The target was shikimate kinase from Fundicoccus ignavus.

Target sequence: MILIGFMGAGKSTIARLLGKELGRPFIDIDTEIEKNLEMSISEYFAQRGETAFRQIELEVLKLALTTERIISTGGGCIETAAVRSLLKERQDVIFLRCSFDLLYERVTREAVASLRPLVNQKTKSELTALYESRLGYYQEVAQITIDTDALTPIEIVEEIQQLVHN

Starting nanobody binder, numbered sequentially along the chain: EVQLVESGGGLVQPGGSLRLSCAASGYTFSTYINGWYRQAPGKGREFVAAIISGIFTLYADSVKGRFTISRDNSKNTVYLQMNSLRAEDTAVYYCAAGRVDPGSKFYWGQGTQVTVSS

Predicted starting complex, target first:
Amino acid sequence: MILIGFMGAGKSTIARLLGKELGRPFIDIDTEIEKNLEMSISEYFAQRGETAFRQIELEVLKLALTTERIISTGGGCIETAAVRSLLKERQDVIFLRCSFDLLYERVTREAVASLRPLVNQKTKSELTALYESRLGYYQEVAQITIDTDALTPIEIVEEIQQLVHN
Amino acid sequence: EVQLVESGGGLVQPGGSLRLSCAASGYTFSTYINGWYRQAPGKGREFVAAIISGIFTLYADSVKGRFTISRDNSKNTVYLQMNSLRAEDTAVYYCAAGRVDPGSKFYWGQGTQVTVSS
């Protein structure tokens, strides 16, 4: 099972809960990238740029695909054509679709809580454009879409289990 | 004709070490994911470790800090260094190689037995 969706969609939370319900380990791709790089993604982006990061992201996704783990992906991984090609051929890619208004509230709440709120360099308009540009990619690659706005994490997990054939 | 031949298995006491080797032929070594899997009696095959591009690695939680996967391109050989071995590491260990691209498949060696026993 592979979870895709925009930042703030709760992919890692759902992957962990699915892992508990199914008795399967989970992997968060961003966490695994940081372990392999021994630095934060933000630091790597600043030093090497987005193109280099997207290549690392693709390589770590390929490693994760060799396992039985439940995979939580980064919000931007679908911008890479090779990633979309890998995901289209599967039967178990799940898009956690959340309204932009709710995602924006979550992202801004986290930034305010950081005590240094000036680190986020994107306006609401820029985040809206990013969300809209990615929405088509999520829809292109997913075999299952879950609308999450009115659902608790447990309800989302239950719906995934009903929709995914054994 | 992709061929993978494991070696280095054997009997070892708890806390001991073994180094598994996988000699590979019949493919371009640098473009493949290389991995180790194991199968204990009465259990399914489980993931142990994998390496891509010679530098990115992934380990099963049960082996992190004890096992190290590595690759020597000059010898077309993949290694699994196993330290601090435990009874639950007893299994047949399989070398694997492949790509995850559509239409690709993984290739498997015949396996090498590792037994950890007093």
């Amino acid at each position: 099972m592979i979870l895709i969706g925009f930042m703030g969609a709760g992919k890692s939370t759902i992957a962990r809960l699915l892992g508990k319900e199914l008795g399967r380990p989970f992997i968060d791709i961003d966490t695994e990238i940081e372990k392999n790089l021994e630095m934060s993604i933000s630091e790597y982006f600043a030093q090497r740029g987005e193109t280099a990061f997207r290549q690392i992201e693709l390589e770590v996704l390929k490693l994760a695909l060799t396992t039985e783990r439940i995979i939580s992906t980064g919000g931007g991984c679908i911008e890479t054509a090779a990633v979309r090609s890998l995901l289209k051929e599967r039967q178990d890619v799940i898009f956690l679709r959340c309204s932009f208004d709710l995602l924006y509230e979550r992202v801004t709440r986290e930034a305010v809580a950081s005590l240094r709120p000036l680190v986020n360099q994107k306006t609401k308009s820029e985040l809206t454009a990013l969300y809209e540009s990615r929405l088509g990619y999520y829809q292109e690659v997913a075999q299952i879409t879950i609308d999450t706005d009115a659902l608790t994490p447990i309800e989302i997990v239950e719906e995934i289990q009903q929709l995914v054939h054994n | 004709e992709v061929q993978l031949v494991e070696s280095g298995g054997g009997l070892v006491q708890p806390g001991g070490s073994l180094r598994l080797s996988c000699a590979a032929s019949g493919y371009t070594f640098s473009t493949y994911i290389n991995g180790w899997y194991r199968q204990a009696p009465g259990k399914g095959r489980e993931f142990v470790a994998a390496i891509i591009s010679g530098i990115f690695t992934l380990y099963a939680d049960s082996v992190k800090g004890r096992f190290t996967i590595s690759r020597d391109n000059s010898k077309n050989t993949v290694y699994l260094q196993m330290n601090s071995l435990r009874a639950e590491d007893t299994a047949v260990y399989y070398c694997a190689a492949g790509r995850v691209d559509p239409g690709s498949k993984f290739y498997w060696g015949q396996g090498t037995q590792v037994t950890v026993s007093s």

Every structure and outcome here was computed, and none was measured.

## Trial 1

Ile33Met was predicted to underperform the parent sequence by a wide margin. In the binder's CDR1, Ile33 had packed against target Lys62 and Thr66, whereas the variant had no reliable binding pose. The longer, more flexible methionine may have fitted poorly there, and isoleucine stayed.

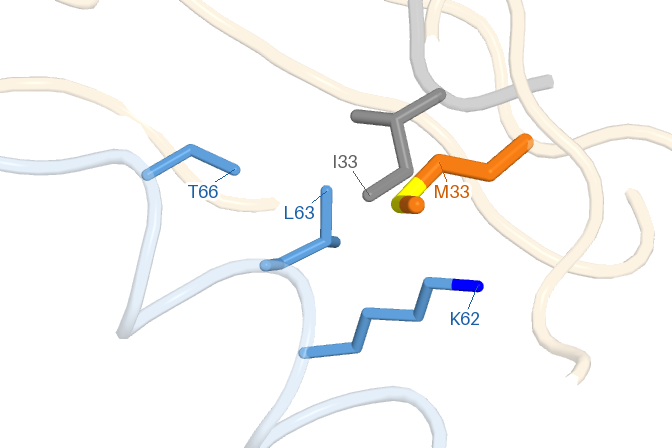
Ile33Met near target Lys62, Leu63 and Thr66, with the old side chain gray, the new one orange and target residues blue. Dashes in these pictures mark polar contacts in a single prediction; the description keeps to bonds found in a majority of the models.

## Trial 2

Phe56Leu with Val100Ala was a probable improvement in predicted binding. Binder position 56 in CDR2 still lay against target Asn36, Ile56 and Glu59, and position 100 in CDR3 against target Lys62 and Leu65. Smaller nonpolar side chains perhaps sat more comfortably, though neither substitution could be credited alone. The pair entered the parent sequence.

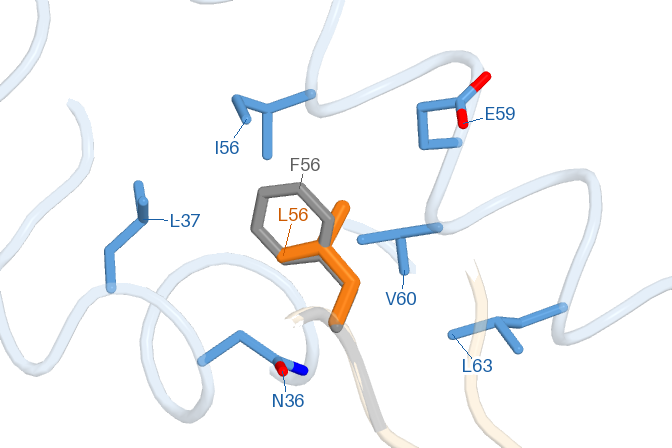
Phe56Leu among target Asn36, Ile56, Glu59 and Leu63.

## Trial 3

Thr57Pro sent predicted binding sharply downward. The backbone of binder Thr57 in CDR2 had hydrogen-bonded to target Asn36, but the variant could not be placed confidently. Proline lacks an amide hydrogen and restricts the backbone, either of which could have disrupted that bond. Threonine was kept.

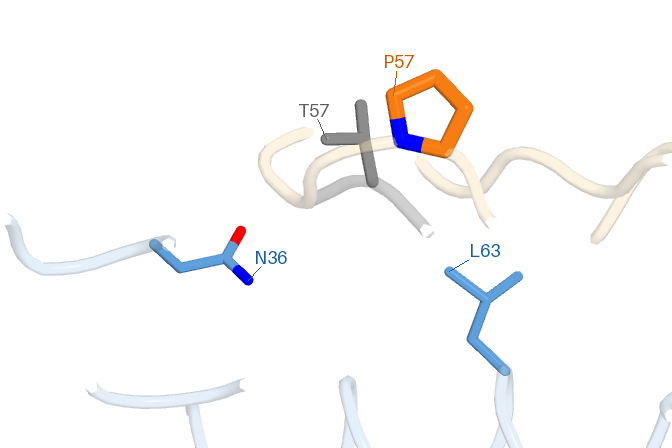
Thr57Pro beside target Asn36 and Leu63.

## Trial 4

With Ser53Thr and Leu56Ala, predicted affinity fell far below that of the parent sequence. Binder Ser53 in CDR2 had hydrogen-bonded to target Glu59, while Leu56 covered target Asn36, Ile56 and Glu59. No dependable pose remained. Either crowding by threonine's extra methyl or the loss of leucine's bulk could have been responsible, and both were dropped.

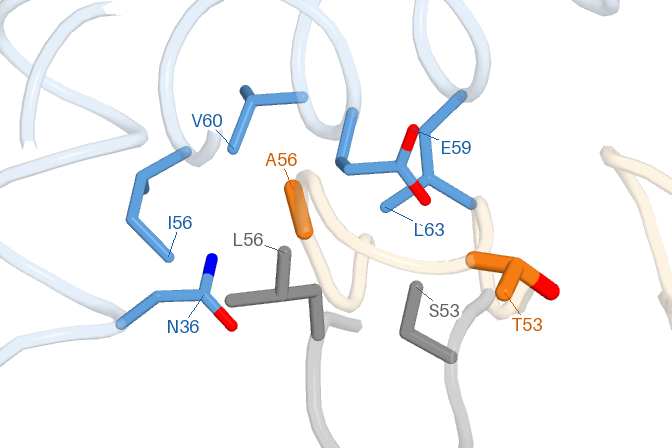
Ser53Thr and Leu56Ala, laid onto the parent's pose, near target Asn36, Ile56 and Glu59.

## Trial 5

Ala100Tyr made the binder much less potent in the prediction. Binder Ala100 had sat against target Lys62 and Leu65, and with tyrosine the pose became uncertain. A site that had accepted valine and alanine probably lacked room for an aromatic ring. Alanine remained.

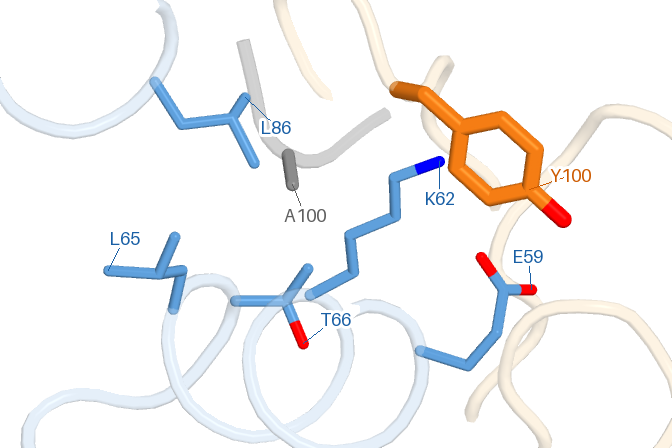
Ala100Tyr, laid onto the parent's pose, near target Lys62, Leu65 and Leu86.

## Trial 6

The Ile52Asn variant was a stronger predicted binder than the parent sequence. In CDR2, Ile52 had contacted target Glu59, Lys62 and Leu63; asparagine kept only Leu63. Binder Leu58 gained target Ala64, but Leu56 lost target Ile56, and hydrogen bonds disappeared from binder Ser53 to target Glu59 and from the binder Tyr59 backbone to target Arg69.

These contacts did not explain the gain, although a polar amide may have suited the charged neighbours better. Asn52 was carried forward.

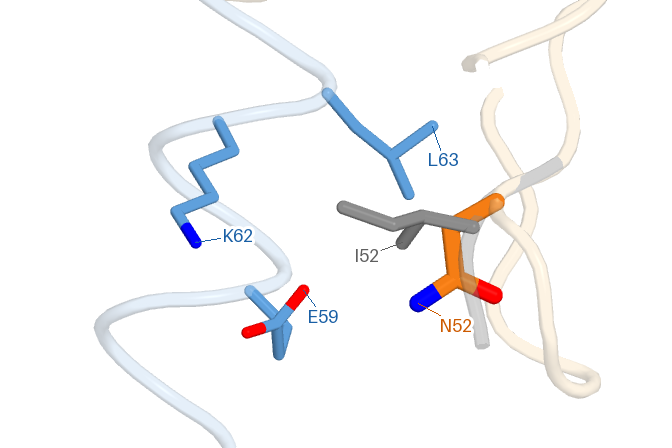
Ile52Asn beside target Glu59, Lys62 and Leu63.

## Trial 7

Ile33Ala with Arg99Lys roughly matched the parent sequence in predicted binding. Binder Ile33 had been packing on target Lys62, Leu63 and Thr66, whereas alanine only grazed the last two. Binder Ala50 settled against Leu63, perhaps compensating. At CDR3 position 99, both basic side chains merely brushed target Thr66. Neither substitution was adopted.

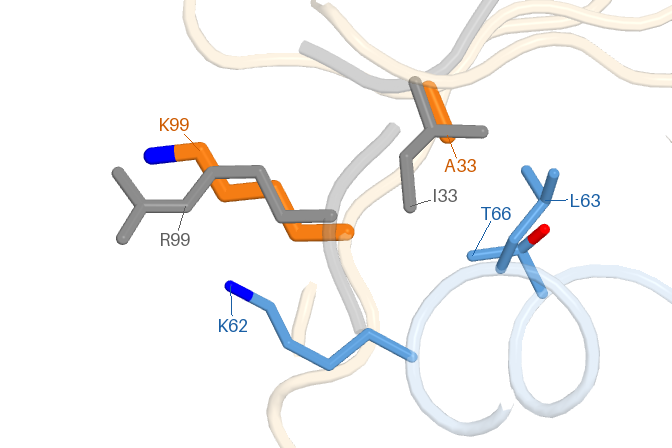
Ile33Ala and Arg99Lys with target Lys62, Leu63 and Thr66.

## Trial 8

Ile55Val was a probable wash for predicted binding. Both side chains at this binder CDR2 position made only glancing contact with target Asn36, so removing one carbon presumably cost little. Isoleucine stayed.

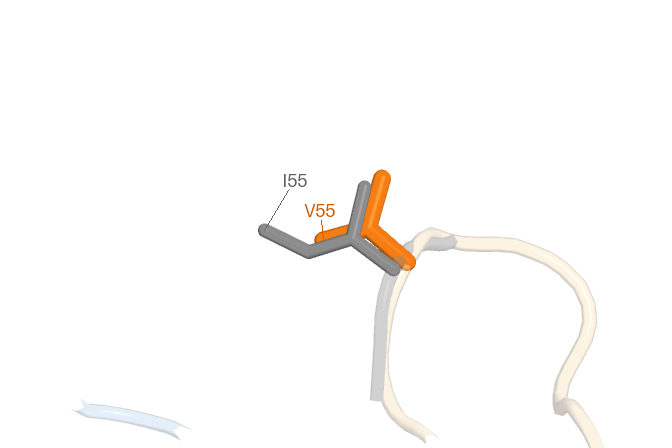
Ile55Val, with no target residue close enough to be drawn.

## Trial 9

For Ala50Asn, the direction of predicted binding was upward. Binder Ala50 in CDR2 had scarcely reached target Leu63. Asparagine packed against it and hydrogen-bonded to both its backbone and target Thr66. The amide apparently had the reach and polarity to use groups that alanine left untouched, and it joined the parent sequence.

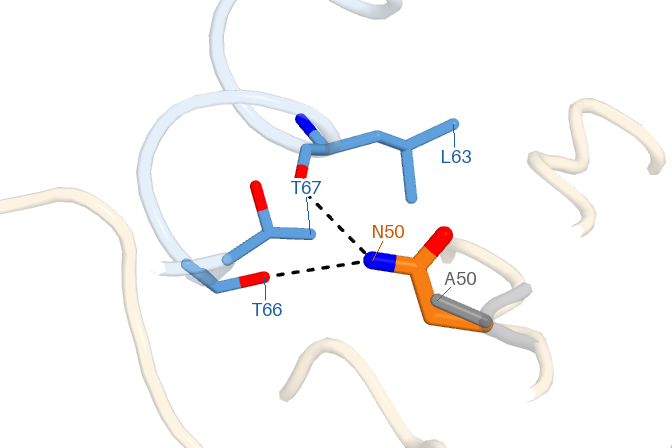
Ala50Asn next to target Leu63, Thr66 and Thr67.

## Trial 10

Relative to the parent sequence, Asn50Ala with Ala100Val lowered predicted affinity. Binder position 50 lost its hydrogen bonds and only skimmed target Leu63 and Thr66. Val100 added target Leu86 to its contacts with Lys62 and Leu65. Given trial 9, losing asparagine was the likelier cause, and valine's own effect was unresolved. Both were discarded.

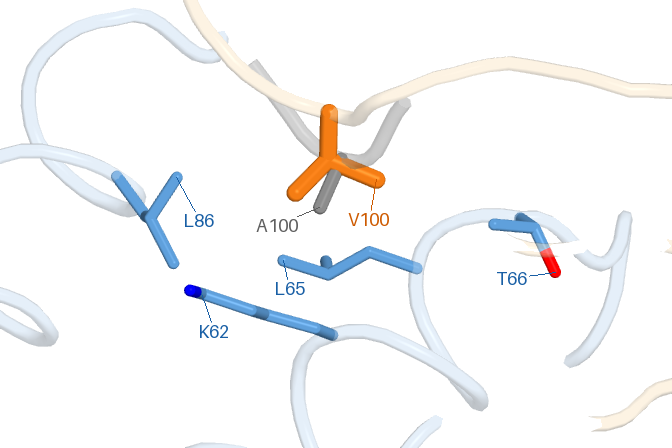
Ala100Val among target Lys62, Leu65, Thr66 and Leu86.

## Trial 11

Asn50Gln was predicted to leave the binder less potent. Glutamine preserved the hydrogen bonds to the target Leu63 backbone and Thr66 but no longer packed on Leu63. New contacts from binder Phe47 to target Arg69 and binder Leu58 to target Ile27 did not make up the difference. The extra methylene probably spoiled the close fit, and asparagine was retained.

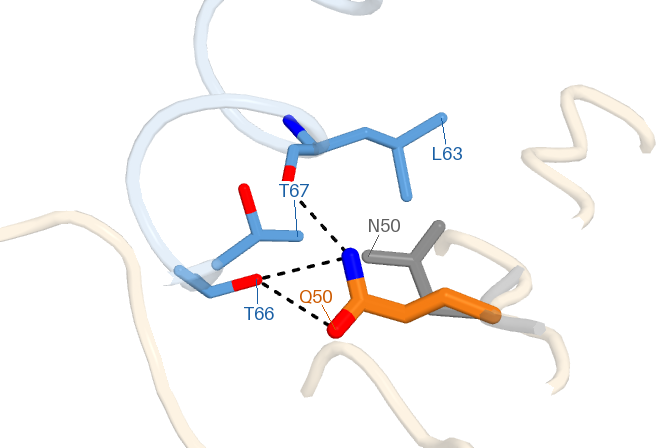
Asn50Gln beside target Leu63, Thr66 and Thr67.

## Trial 12

Set against the parent sequence, the Asn50Ser variant was a far weaker predicted binder. Serine made neither hydrogen bond and hardly met target Leu63. Its hydroxyl was probably too short to reach asparagine's partners, so it was not kept.

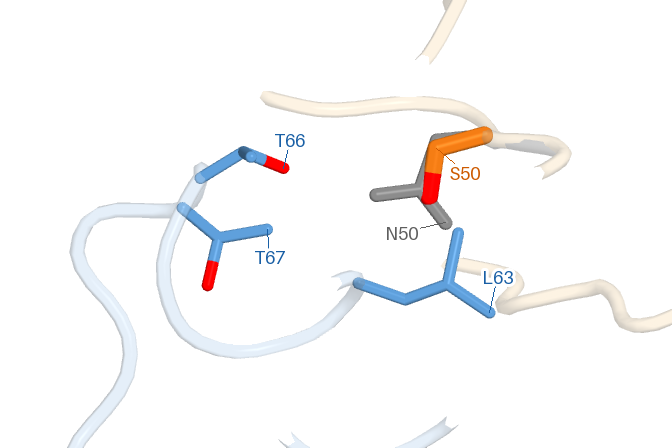
Asn50Ser facing target Leu63, Thr66 and Thr67.

## Trial 13

Ile55Val with Phe106Glu stood about level with the parent sequence in predicted binding. Binder position 55 still only brushed target Asn36. In CDR3, Phe106 had rested on target Thr66, whereas glutamate found no steady partner; binder Phe47 gained target Arg69. The ring's contact therefore seemed dispensable, and the parent sequence was unchanged.

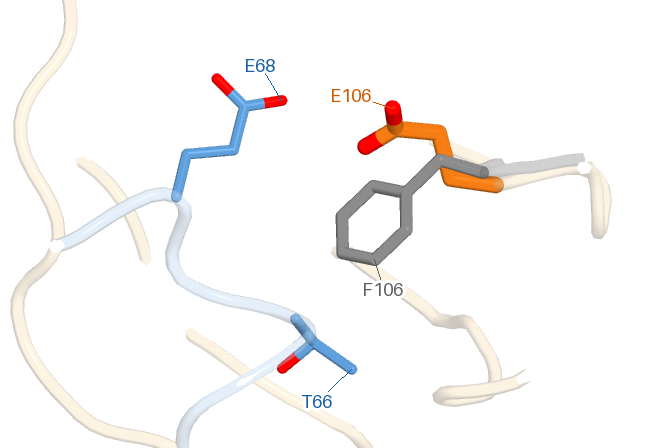
Phe106Glu near target Thr66 and Glu68.

## Trial 14

Leu58Tyr probably made no difference to predicted binding. Binder Leu58 in CDR2 had packed on target Glu32, Leu63 and Ala64. Tyrosine kept Glu32, exchanged the other two for Ile27, Thr67 and Arg69, and hydrogen-bonded to Arg69. The gains and losses may have cancelled, and leucine stayed.

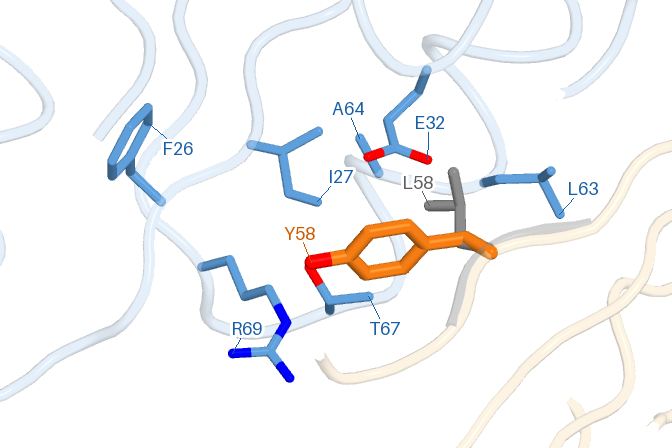
Leu58Tyr among target Ile27, Glu32, Leu63, Ala64, Thr67 and Arg69.

## Trial 15

With Leu56His, predicted binding moved steeply downward. Binder Leu56 had lain against target Asn36 and Glu59, but histidine gave no trustworthy pose. Because phenylalanine had been accommodated earlier, polarity was a likelier problem than ring size. Leucine was kept.

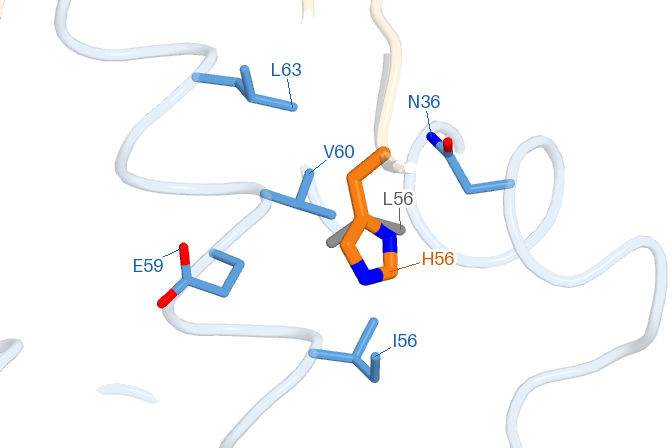
Leu56His, laid onto the parent's pose, near target Asn36, Ile56 and Glu59.

## Trial 16

Asn50Ile greatly lowered predicted affinity relative to the parent sequence. Isoleucine still packed on target Leu63, and binder Phe47 gained target Arg69, but both hydrogen bonds from position 50 were gone. Nonpolar bulk apparently could not replace them, so asparagine remained.

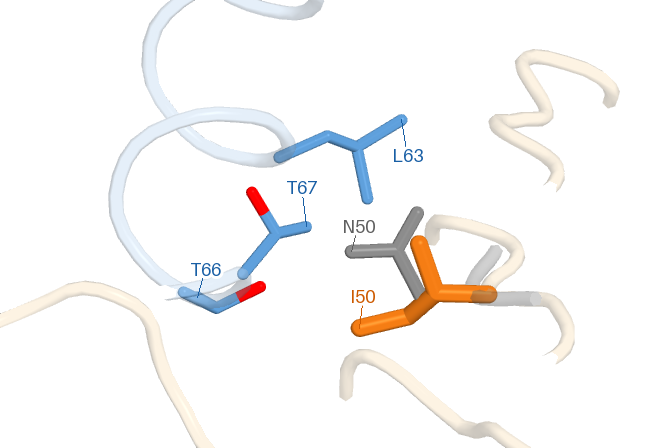
Asn50Ile against target Leu63, Thr66 and Thr67.

## Trial 17

Phe106Tyr left the binder about equally potent in the prediction. Either ring rested on target Thr66, and the added hydroxyl made no hydrogen bond to the target. Binder Phe47 again picked up target Arg69 without evident benefit. Phenylalanine stayed.

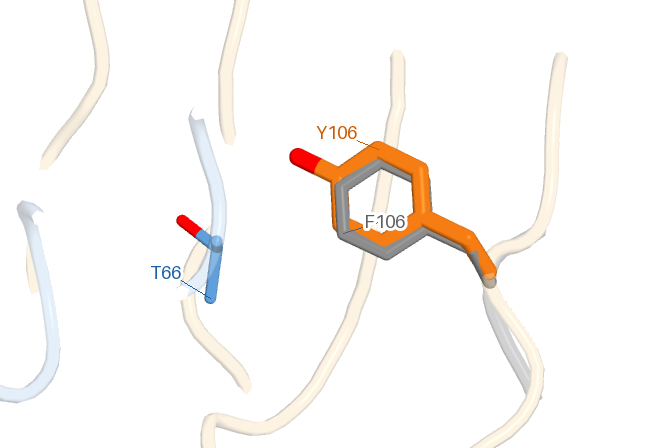
Phe106Tyr beside target Thr66.

## Trial 18

The variant with Asn50Asp and Ile55Pro was a weaker predicted binder than the parent sequence. Aspartate kept the packing on target Leu63 and the hydrogen bond to Thr66, but lost the bond to the Leu63 backbone, plausibly because a carboxylate cannot donate to a carbonyl. Pro55, like isoleucine, only grazed target Asn36. Binder Phe47 gained target Arg69, and binder Leu58 gained target Ile27. Proline could also have strained the loop, so the cause was not isolated. Neither substitution was kept.

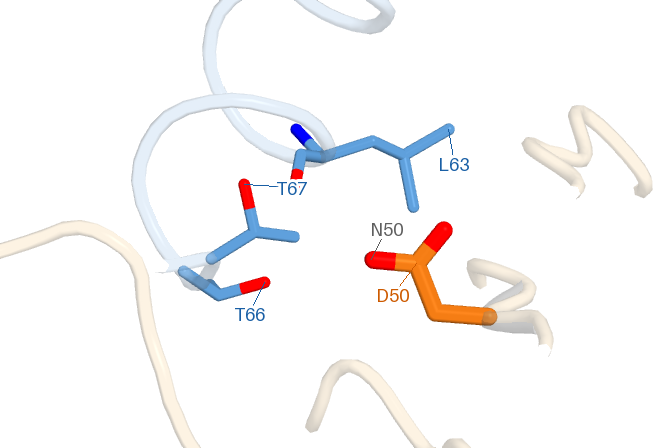
Asn50Asp next to target Leu63, Thr66 and Thr67.

## The final design

The best design came from trial 9 and carried Ala50Asn, Ile52Asn, Phe56Leu and Val100Ala. It had a confidently modelled interface and was predicted to bind far better than the starting nanobody.

Final sequence: EVQLVESGGGLVQPGGSLRLSCAASGYTFSTYINGWYRQAPGKGREFVANINSGILTLYADSVKGRFTISRDNSKNTVYLQMNSLRAEDTAVYYCAAGRADPGSKFYWGQGTQVTVSS

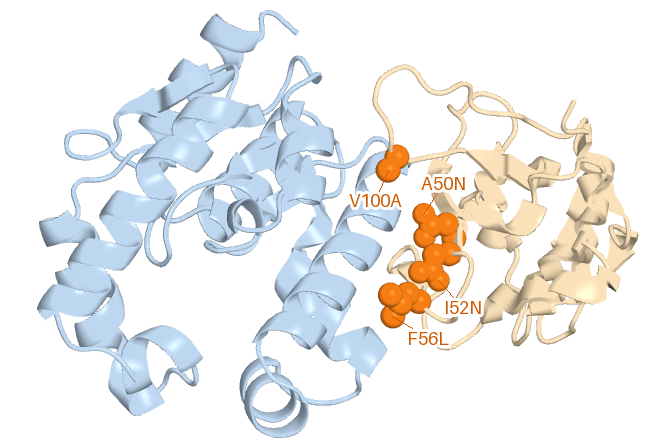
The final complex, with the target pale blue, the binder pale orange and side chains that differ from the start as orange spheres.

## What the predictions favored

The interface centred on the target helix bearing Glu59, Lys62, Leu63, Leu65 and Thr66. The clearest preference was for asparagine at binder position 50, which combined packing on target Leu63 with hydrogen bonds to its backbone and to Thr66. Shorter, longer and nonpolar replacements all fared worse, as did aspartate when paired with Pro55.

Elsewhere on the binder, the predictions favored asparagine over isoleucine at 52, a sizeable nonpolar residue such as leucine at 56 against target Asn36 and Glu59, and a small one at 100 against target Lys62 and Leu65. Position 57 appeared to need a backbone able to hydrogen-bond to target Asn36. Binder Tyr37, Phe47 and Pro102 contacted target Thr66, Thr67 and Glu89, respectively, but were never varied.

Binder positions 55, 58, 99 and 106 tolerated some change without predicted gain, and extra contacts alone did not ensure improvement. The predictions argued strongly against Met33, Ser50, Ile50, His56, Pro57, Tyr100 and the pairing of Thr53 with Ala56 in the binder.